# Side-chain edits in a minibinder against a MoaD/ThiS family protein

The site on this MoaD/ThiS family protein from Bellilinea posed a mixed chemical problem. Leucines and prolines offered a nonpolar surface, but arginines lay alongside them, so a binder had to cover hydrocarbon while accommodating positive charge. The starting point was a helical minibinder of 64 residues.

Target sequence: MPKAVHRRKKEMAETIRVQISAPFEVPGQDTAGWVQLPAGSRVSDLLRLARPPLALRLLPVVVNGKTAGRRHVLQDGDRVVFLLPMSGG

Starting binder sequence: MSFEEIIYRYLQELTEEDFDEVLEMMKEEGLFEDEVERLMNEEDLDEETKIEILFELIMEILFQ

The predicted pose of the binder on its target:
Amino acid sequence: MPKAVHRRKKEMAETIRVQISAPFEVPGQDTAGWVQLPAGSRVSDLLRLARPPLALRLLPVVVNGKTAGRRHVLQDGDRVVFLLPMSGG
Amino acid sequence: MSFEEIIYRYLQELTEEDFDEVLEMMKEEGLFEDEVERLMNEEDLDEETKIEILFELIMEILFQ
């Protein structure tokens, strides 16, 4: 159980962890849904790693309940949810 | 707000760089080559027209 991010007061962390909810398998995601990224990573960097299907790559993601675009800078502990295409009915 | 409205508003907020990245993804997949090339290269299209065209292409990918 890695708890390194909470054990010390570090101002300059080199990696972050984001929790991903996706309808496809994400490389490197652990059983609790976490993926590690370099600090300063953006949604676009996450997409490059996760390689979602094209349809999902074209859409915004939801970060902590708010729509976020490709340039949004991810923070440690962010929850990222991929939108599922749904039309009325 | 409907899913379609969420996507349309997202497209309206894209920077030119983000717009180009979306087009590059479509180009890499070989989709809509003529329309994508037009959106990438034609300077005479106004921004609203570009967004409307891109929206239609995305809807076609998602639902057809």
């Amino acid at each position: 159980m890695p708890k390194a991010v909470h054990r010390r007061k570090k101002e300059m962390a080199e990696t972050i962890r984001v929790q991903i909810s996706a309808p496809f398998e994400v490389p490197g995601q652990d059983t609790a849904g976490w993926v590690q990224l370099p600090a300063g990573s953006r949604v676009s960097d996450l997409l490059r790693l996760a390689r979602p299907p094209l349809a999902l790559r074209l859409l915004p993601v939801v970060v902590n309940g708010k729509t976020a675009g490709r340039r949004h800078v991810l923070q440690d502990g962010d929850r990222v949810v991929f939108l599922l295409p749904m039309s009325g009915g | 707000m409907s899913f379609e409205e969420i996507i349309y508003r997202y497209l309206q907020e894209l920077t030119e760089e983000d717009f180009d990245e979306v087009l590059e993804m479509m180009k890499e997949e070989g989709l809509f080559e003529d329309e994508v090339e037009r959106l990438m290269n034609e300077e005479d299209l106004d921004e609203e027209t570009k967004i409307e065209i891109l929206f239609e292409l995305i809807m076609e990918i998602l639902f057809q």

All structures and binding changes were computed from a model's assessment of each variant's interface, and none was measured.

In the starting complex, the binder's first and fourth helices met a mostly nonpolar patch that included target Leu59, Pro60 and Pro85. Its second helix lay against target Leu54 and Leu58 and paired acidic side chains with Arg57, Arg70 and Arg71. Each design below was made from the best design so far and compared with it. All edited positions belong to the binder.

## 1. Position 62

Changing leucine 62 to valine likely favored complex formation. In the fourth helix, the leucine had rested against target Ala55, Leu59 and Pro85. Valine kept the last two contacts, while binder Ile61 gained one with target Leu54. The shorter side chain may have let the helix settle more comfortably on the nonpolar surface. The edit was carried forward.

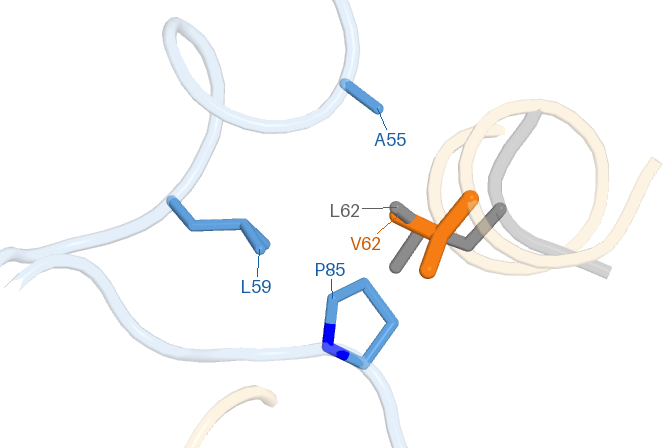
Leucine 62 to valine beside target Ala55, Leu59 and Pro85, with the old side chain gray, the new one orange and target residues blue. Only one of the repeated predictions is pictured each time, with dashes for its possible hydrogen bonds; only those that persist from model to model count as bonds in the text.

## 2. Positions 10 and 33

The sequence containing tyrosine 10 to histidine and glutamate 33 to arginine was predicted to bind much more loosely. Tyr10, in the first helix, had lain on target Pro60, whereas Glu33, in the third, had no lasting target contact. The variant could not be placed reliably on the target. A smaller, more polar ring or the reversed charge could have been responsible, and neither edit was kept.

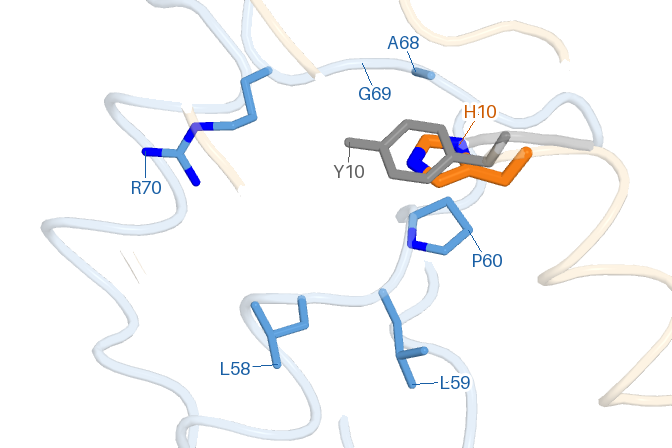
Tyrosine 10 to histidine near target Leu59, Pro60, Gly69 and Arg70.

## 3. Position 6

With isoleucine 6 changed to proline, predicted binding deteriorated sharply. The isoleucine had only grazed target Thr67 and Leu83, yet the variant had no dependable bound arrangement. Proline lacks the amide hydrogen needed for helical hydrogen bonding, so it probably disturbed the first helix and the interface residues on it. The edit was discarded.

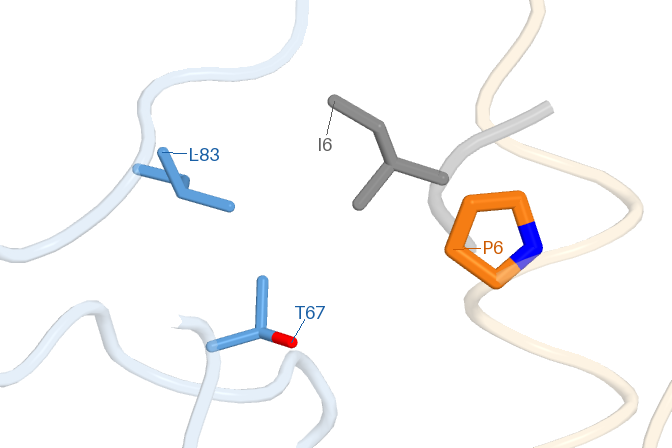
Isoleucine 6 to proline beside target Thr67 and Leu83.

## 4. Positions 22 and 44

Changing valine 22 to serine and aspartate 44 to glycine likely favored complex formation by a large margin. Val22, in the second helix, had merely brushed target Leu58, whereas serine formed a hydrogen bond to target Arg70. The backbone of binder Asp18 also gained a hydrogen bond to that arginine, and binder Ile58 replaced Ile61 against target Leu58.

Position 44, in a loop, made no persistent target contact before or after. The new bonds offered a plausible explanation, although the glycine could have contributed indirectly. Both edits were carried forward.

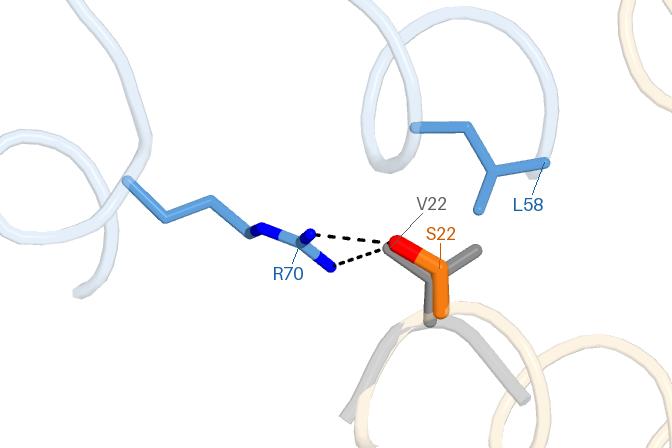
Valine 22 to serine beside target Leu58 and Arg70.

## 5. Position 10

The sequence containing tyrosine 10 to isoleucine was expected to bind far more loosely. Tyrosine had spanned target Pro60 and Gly69, but isoleucine reached only the proline. Binder Met25 also lost contact with target Arg57, although Phe3 gained target Leu83. A broad aromatic ring seemed to cover these loop residues better than a short, branched chain. Tyrosine was retained.

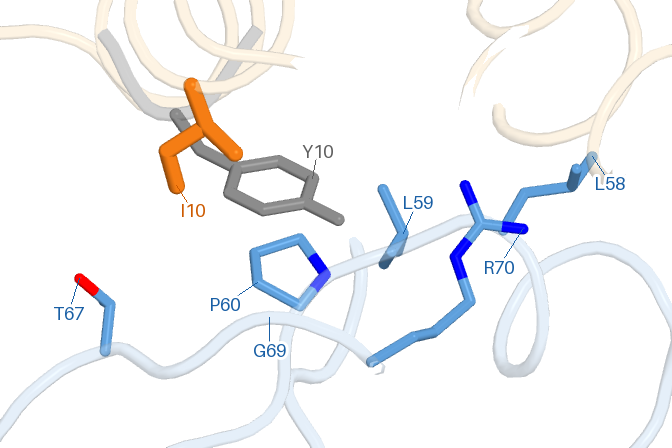
Tyrosine 10 to isoleucine near target Pro60, Thr67 and Gly69.

## 6. Positions 20 and 22

With aspartate 20 changed to tyrosine and serine 22 to valine, modelled binding deteriorated. Neither residue at position 20 engaged the target. Restoring valine removed the hydrogen bonds from binder Ser22 and the Asp18 backbone to target Arg70, and put binder Ile61 back on target Leu58 in place of Ile58. This reversal supported a role for serine, though the second edit prevented a clean attribution. Both were dropped.

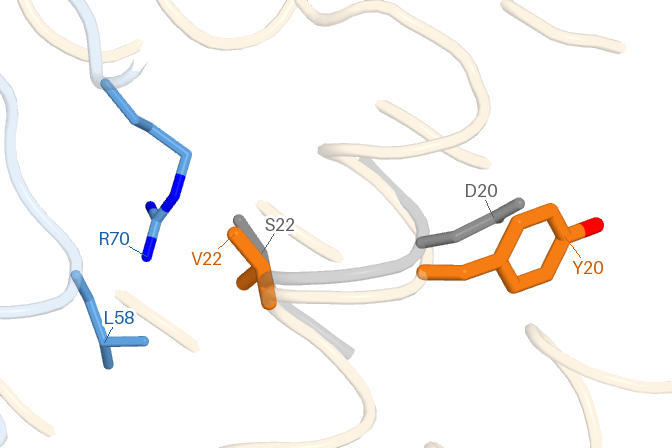
Serine 22 to valine and aspartate 20 to tyrosine, with target Leu58 and Arg70.

## 7. Position 25

Changing methionine 25 to phenylalanine likely disfavored complex formation strongly. From the second helix, methionine had touched target Leu54, Arg57, Leu58 and Arg70. The ring lost Arg70, and the salt bridge between binder Glu29 and target Arg57 disappeared. New contacts from binder Met26 and Leu31 to the target leucines did not compensate. This space apparently suited a flexible chain better than a rigid ring, and methionine stayed.

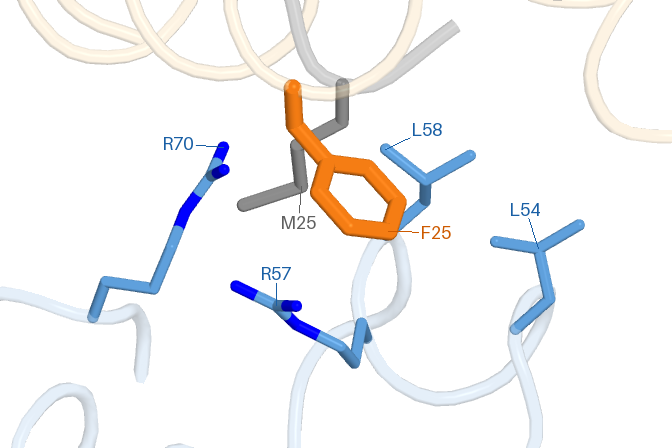
Methionine 25 to phenylalanine among target Leu54, Arg57, Leu58 and Arg70.

## 8. Position 7

The sequence containing isoleucine 7 to aspartate was predicted to bind much more loosely. Ile7, in the first helix, had covered target Leu59 and Pro60, and no convincing complex emerged without it. A carboxylate there would probably have had to shed water without gaining a polar partner. The edit was not kept.

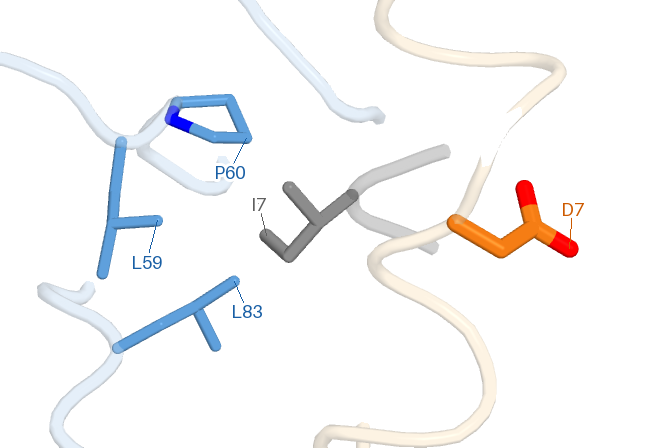
Isoleucine 7 to aspartate near target Leu59, Pro60 and Leu83, with the variant laid onto the earlier design's pose.

## 9. Position 53

With isoleucine 53 changed to threonine, computed binding remained essentially unchanged. This position in the fourth helix had no sustained target contact with either residue, which probably explained its tolerance of a smaller, more polar side chain. The best design so far kept isoleucine.

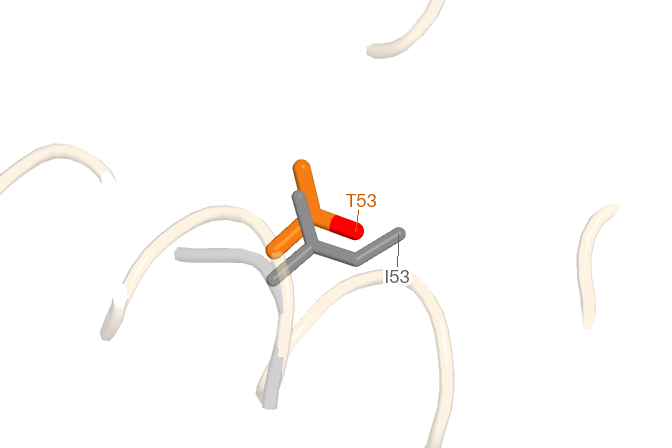
Isoleucine 53 to threonine, with no target residue close enough to be drawn.

## 10. Positions 18 and 31

Changing aspartate 18 to asparagine and leucine 31 to phenylalanine likely disfavored complex formation severely. Asp18, in the second helix, had formed a salt bridge with target Arg71 in addition to its backbone bond to Arg70. Leu31, in a loop, had scarcely reached target Leu54. The variant's placement was uncertain, so the loss of charge could not be separated from the added bulk. Neither edit was adopted.

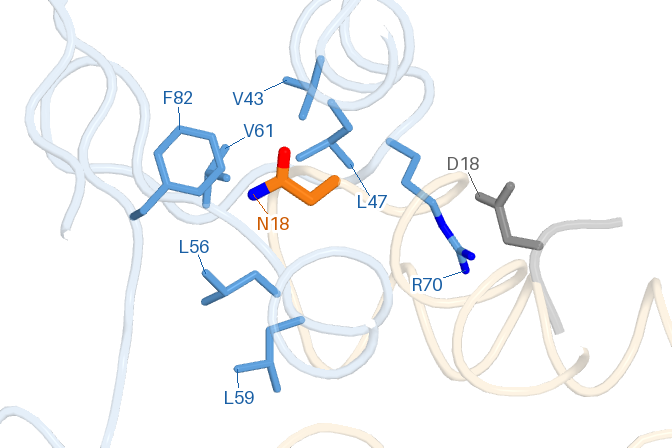
Aspartate 18 to asparagine, laid onto the earlier design's pose, with target residues including Leu59, Val61 and Arg70.

## 11. Position 3

The sequence containing phenylalanine 3 to methionine was expected to bind about as tightly as before. Near the start of the first helix, phenylalanine had contacted target Leu59 and Pro85, while methionine lay along Leu83, Leu84 and Pro85. Binder Ile7 lost target Pro60. One nonpolar arrangement seemed to substitute for another, suggesting that aromaticity was dispensable here. Phenylalanine remained.

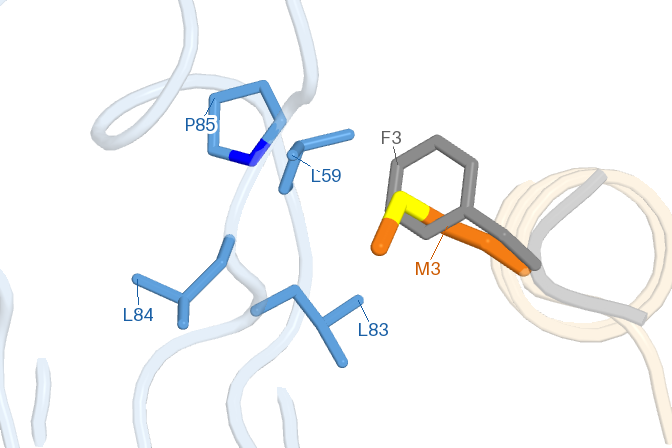
Phenylalanine 3 to methionine beside target Leu59, Leu83, Leu84 and Pro85.

## 12. Positions 10 and 22

With tyrosine 10 changed to histidine and serine 22 to arginine, predicted binding deteriorated. Histidine kept target Pro60 but lost Gly69. Arginine lay against target Leu58 and hydrogen-bonded to its backbone, but brought positive charge close to target Arg70, which lost its bonds to binder position 22 and the Asp18 backbone.

Either edit could have been costly, and both were dropped. Histidine did permit a defined complex here, so it was unlikely to be the sole reason that design 2 lacked one.

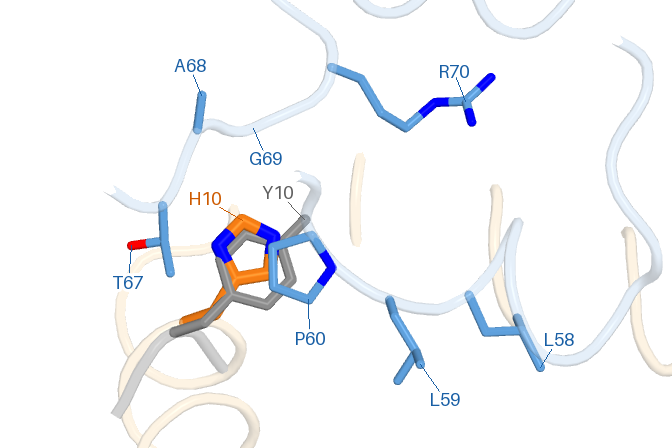
Tyrosine 10 to histidine near target Pro60, Thr67, Gly69 and Arg70.

## 13. Position 22

Changing serine 22 to threonine likely left complex formation about the same. The hydrogen bond to target Arg70 survived, while binder Met26 and Ile61 took over from Ile58 against target Leu58. Threonine resembles valine in shape but serine in carrying a hydroxyl, which suggested that the hydroxyl mattered more than the absence of branching. Serine was retained.

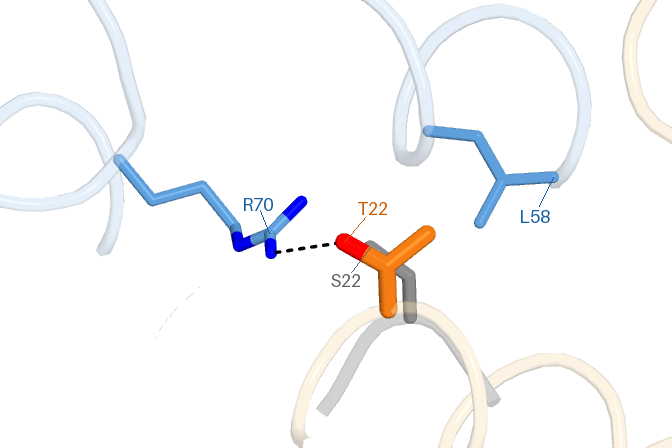
Serine 22 to threonine beside target Leu58 and Arg70.

## 14. Positions 18 and 58

The sequence containing aspartate 18 to alanine and isoleucine 58 to phenylalanine was predicted to bind far more loosely. Alanine lost the aspartate's interactions with target Arg70 and Arg71, and binder Ser22 also released Arg70. In the fourth helix, phenylalanine still touched target Leu58.

New contacts from binder Ile6, Glu17 and Glu21 to target Leu83, Arg71 and Arg70, respectively, did not offset the loss. Disruption around the arginines was a plausible cause, but the larger ring could not be excluded. Both edits were discarded.

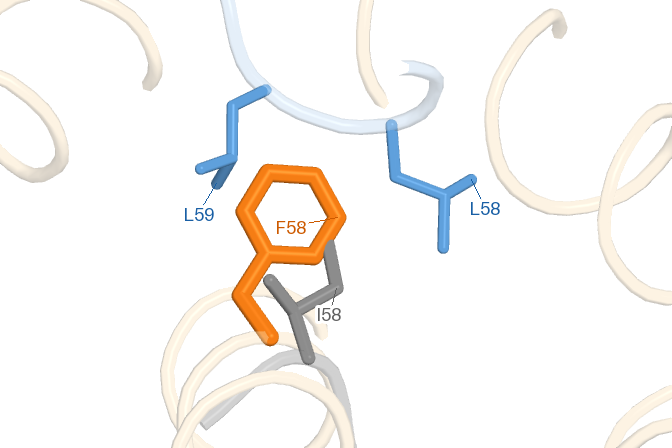
Binder isoleucine 58 to phenylalanine beside target Leu58 and Leu59.

## 15. Positions 7 and 15

With isoleucine 7 changed to valine and threonine 15 to serine, modelled binding improved. Valine kept target Leu59 but gave up Pro60, while position 15, in a loop, remained out of steady contact. Binder Phe3 gained target Leu83, and Met25 lost target Arg57. Unlike aspartate, valine preserved the nonpolar character of position 7, but the contacts did not clearly explain the gain or assign it to either edit. Both were carried forward.

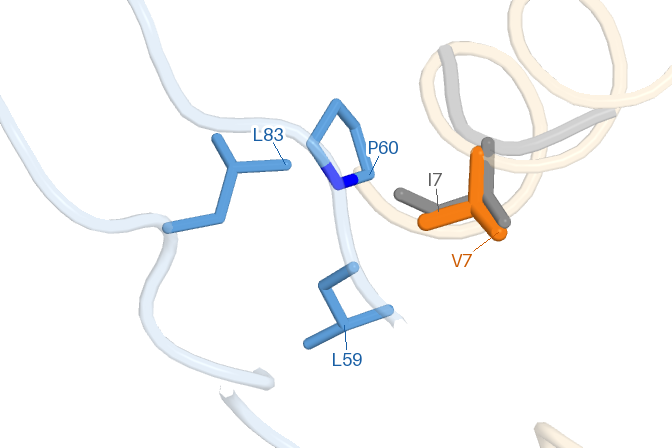
Isoleucine 7 to valine near target Leu59, Pro60 and Leu83.

## 16. Positions 4 and 6

Changing glutamate 4 to aspartate and isoleucine 6 to methionine likely had little effect on complex formation. In the first helix, aspartate lost a marginal contact with target Ser87, and methionine rested more fully on target Leu83. Tolerance of methionine, which suits helices, was consistent with proline having harmed the backbone in design 3. Neither edit was kept.

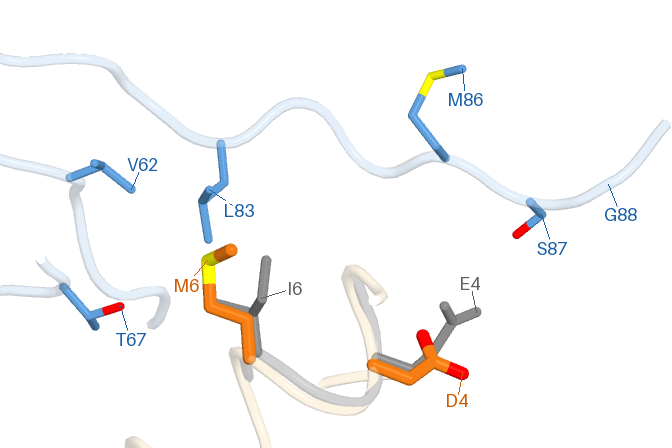
Isoleucine 6 to methionine and glutamate 4 to aspartate near target Thr67, Leu83 and Ser87.

## 17. Position 63

The sequence containing phenylalanine 63 to tyrosine was expected to bind with much the same tightness. At the end of the fourth helix, both rings lay on target Pro85, and the added hydroxyl gained no hydrogen bond to the target. Binder Met26 picked up target Leu58 as Met25 lost target Leu54. The shared ring apparently sufficed, and phenylalanine stayed.

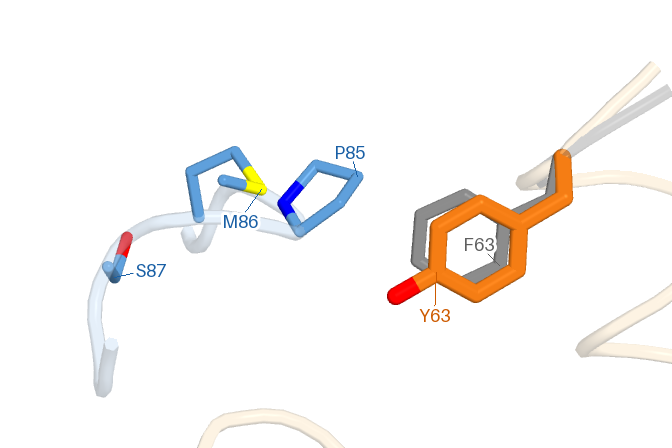
Phenylalanine 63 to tyrosine beside target Pro85, Met86 and Ser87.

## 18. Positions 22 and 63

With serine 22 changed to tyrosine and phenylalanine 63 to methionine, computed binding deteriorated markedly. Tyr22 contacted target Leu58 and bonded to its backbone instead of to Arg70, which also lost binder Met25 and the Asp18 backbone. Met63 only skimmed target Pro85, although binder Ile61 and Val62 gained nonpolar contacts. Tyrosine probably held its hydroxyl too far out to replace serine, but the missing ring at 63 may also have mattered. Both edits were dropped.

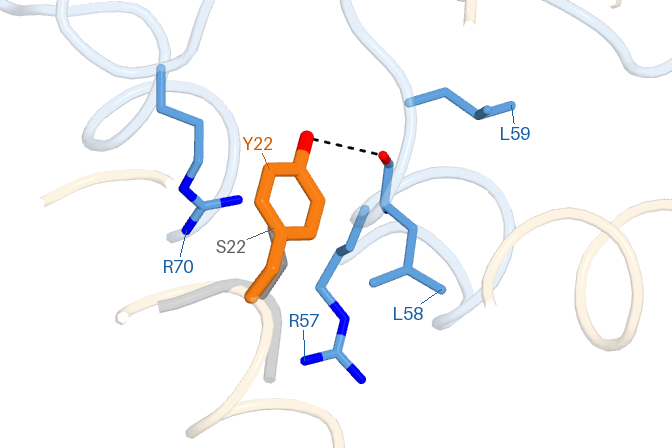
Serine 22 to tyrosine near target Arg57, Leu58, Leu59 and Arg70.

## 19. Positions 29 and 63

Changing glutamate 29 to leucine and phenylalanine 63 to glutamine likely disfavored complex formation. In the second helix, leucine still touched target Leu54 but could not reproduce the salt bridge to Arg57. Glutamine did not hold target Pro85, while binder Tyr10 lost target Thr67 and Val62 lost target Leu59. A charge pair and a ring contact had gone together, leaving their individual costs unknown. Neither edit was adopted.

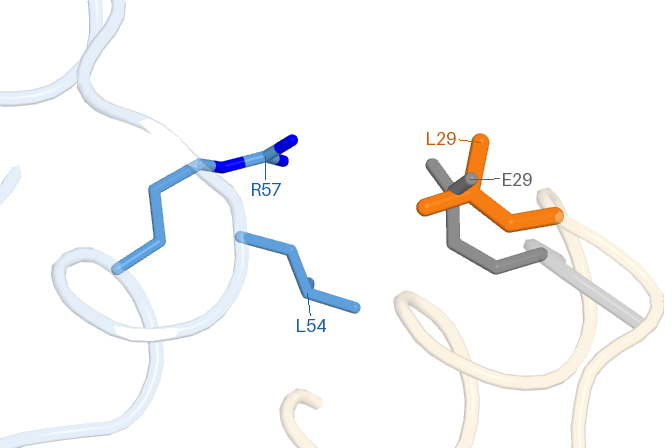
Glutamate 29 to leucine beside target Leu54 and Arg57.

## The resulting design and the preferences of the site

Design 15 was the best overall, with a confidently modelled interface and predicted binding far better than at the start. It combined leucine 62 to valine, valine 22 to serine, aspartate 44 to glycine, isoleucine 7 to valine and threonine 15 to serine.

Final binder sequence: MSFEEIVYRYLQELSEEDFDESLEMMKEEGLFEDEVERLMNEEGLDEETKIEILFELIMEIVFQ

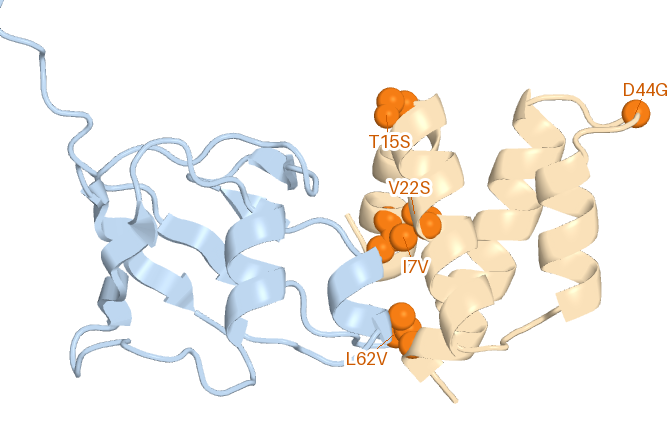
The whole final complex, with the target pale blue, the binder pale orange and the side chains that differ from the start as orange spheres.

On the nonpolar patch, the predictions favored compact aliphatic residues at binder positions 7 and 62 against target Leu59, and tyrosine at 10 across target Pro60, Thr67 and Gly69. Around target Pro85, phenylalanine or methionine served at binder position 3, and an aromatic ring appeared preferable at 63. Flexible Met25 covered target Leu54 and Leu58, supported by binder Ile61 and Ile58.

At the charged edge, the predictions favored a small hydroxyl-bearing residue, serine or threonine, at binder position 22 to engage target Arg70. The best design also paired binder Glu17 and Asp18 with target Arg71, Glu21 with Arg70, and Glu29 with Arg57, although none of these acids was tested alone.

The predictions argued against proline within the first helix, aspartate at 7, isoleucine at 10 and phenylalanine at 25. With less certainty, because the edits came in pairs, they also discouraged removing the acids at 18 and 29 or placing bulky or positive side chains at 22. Overall, they favored modestly sized nonpolar side chains fitted to the leucine surface, with polar groups positioned to meet the neighboring arginines.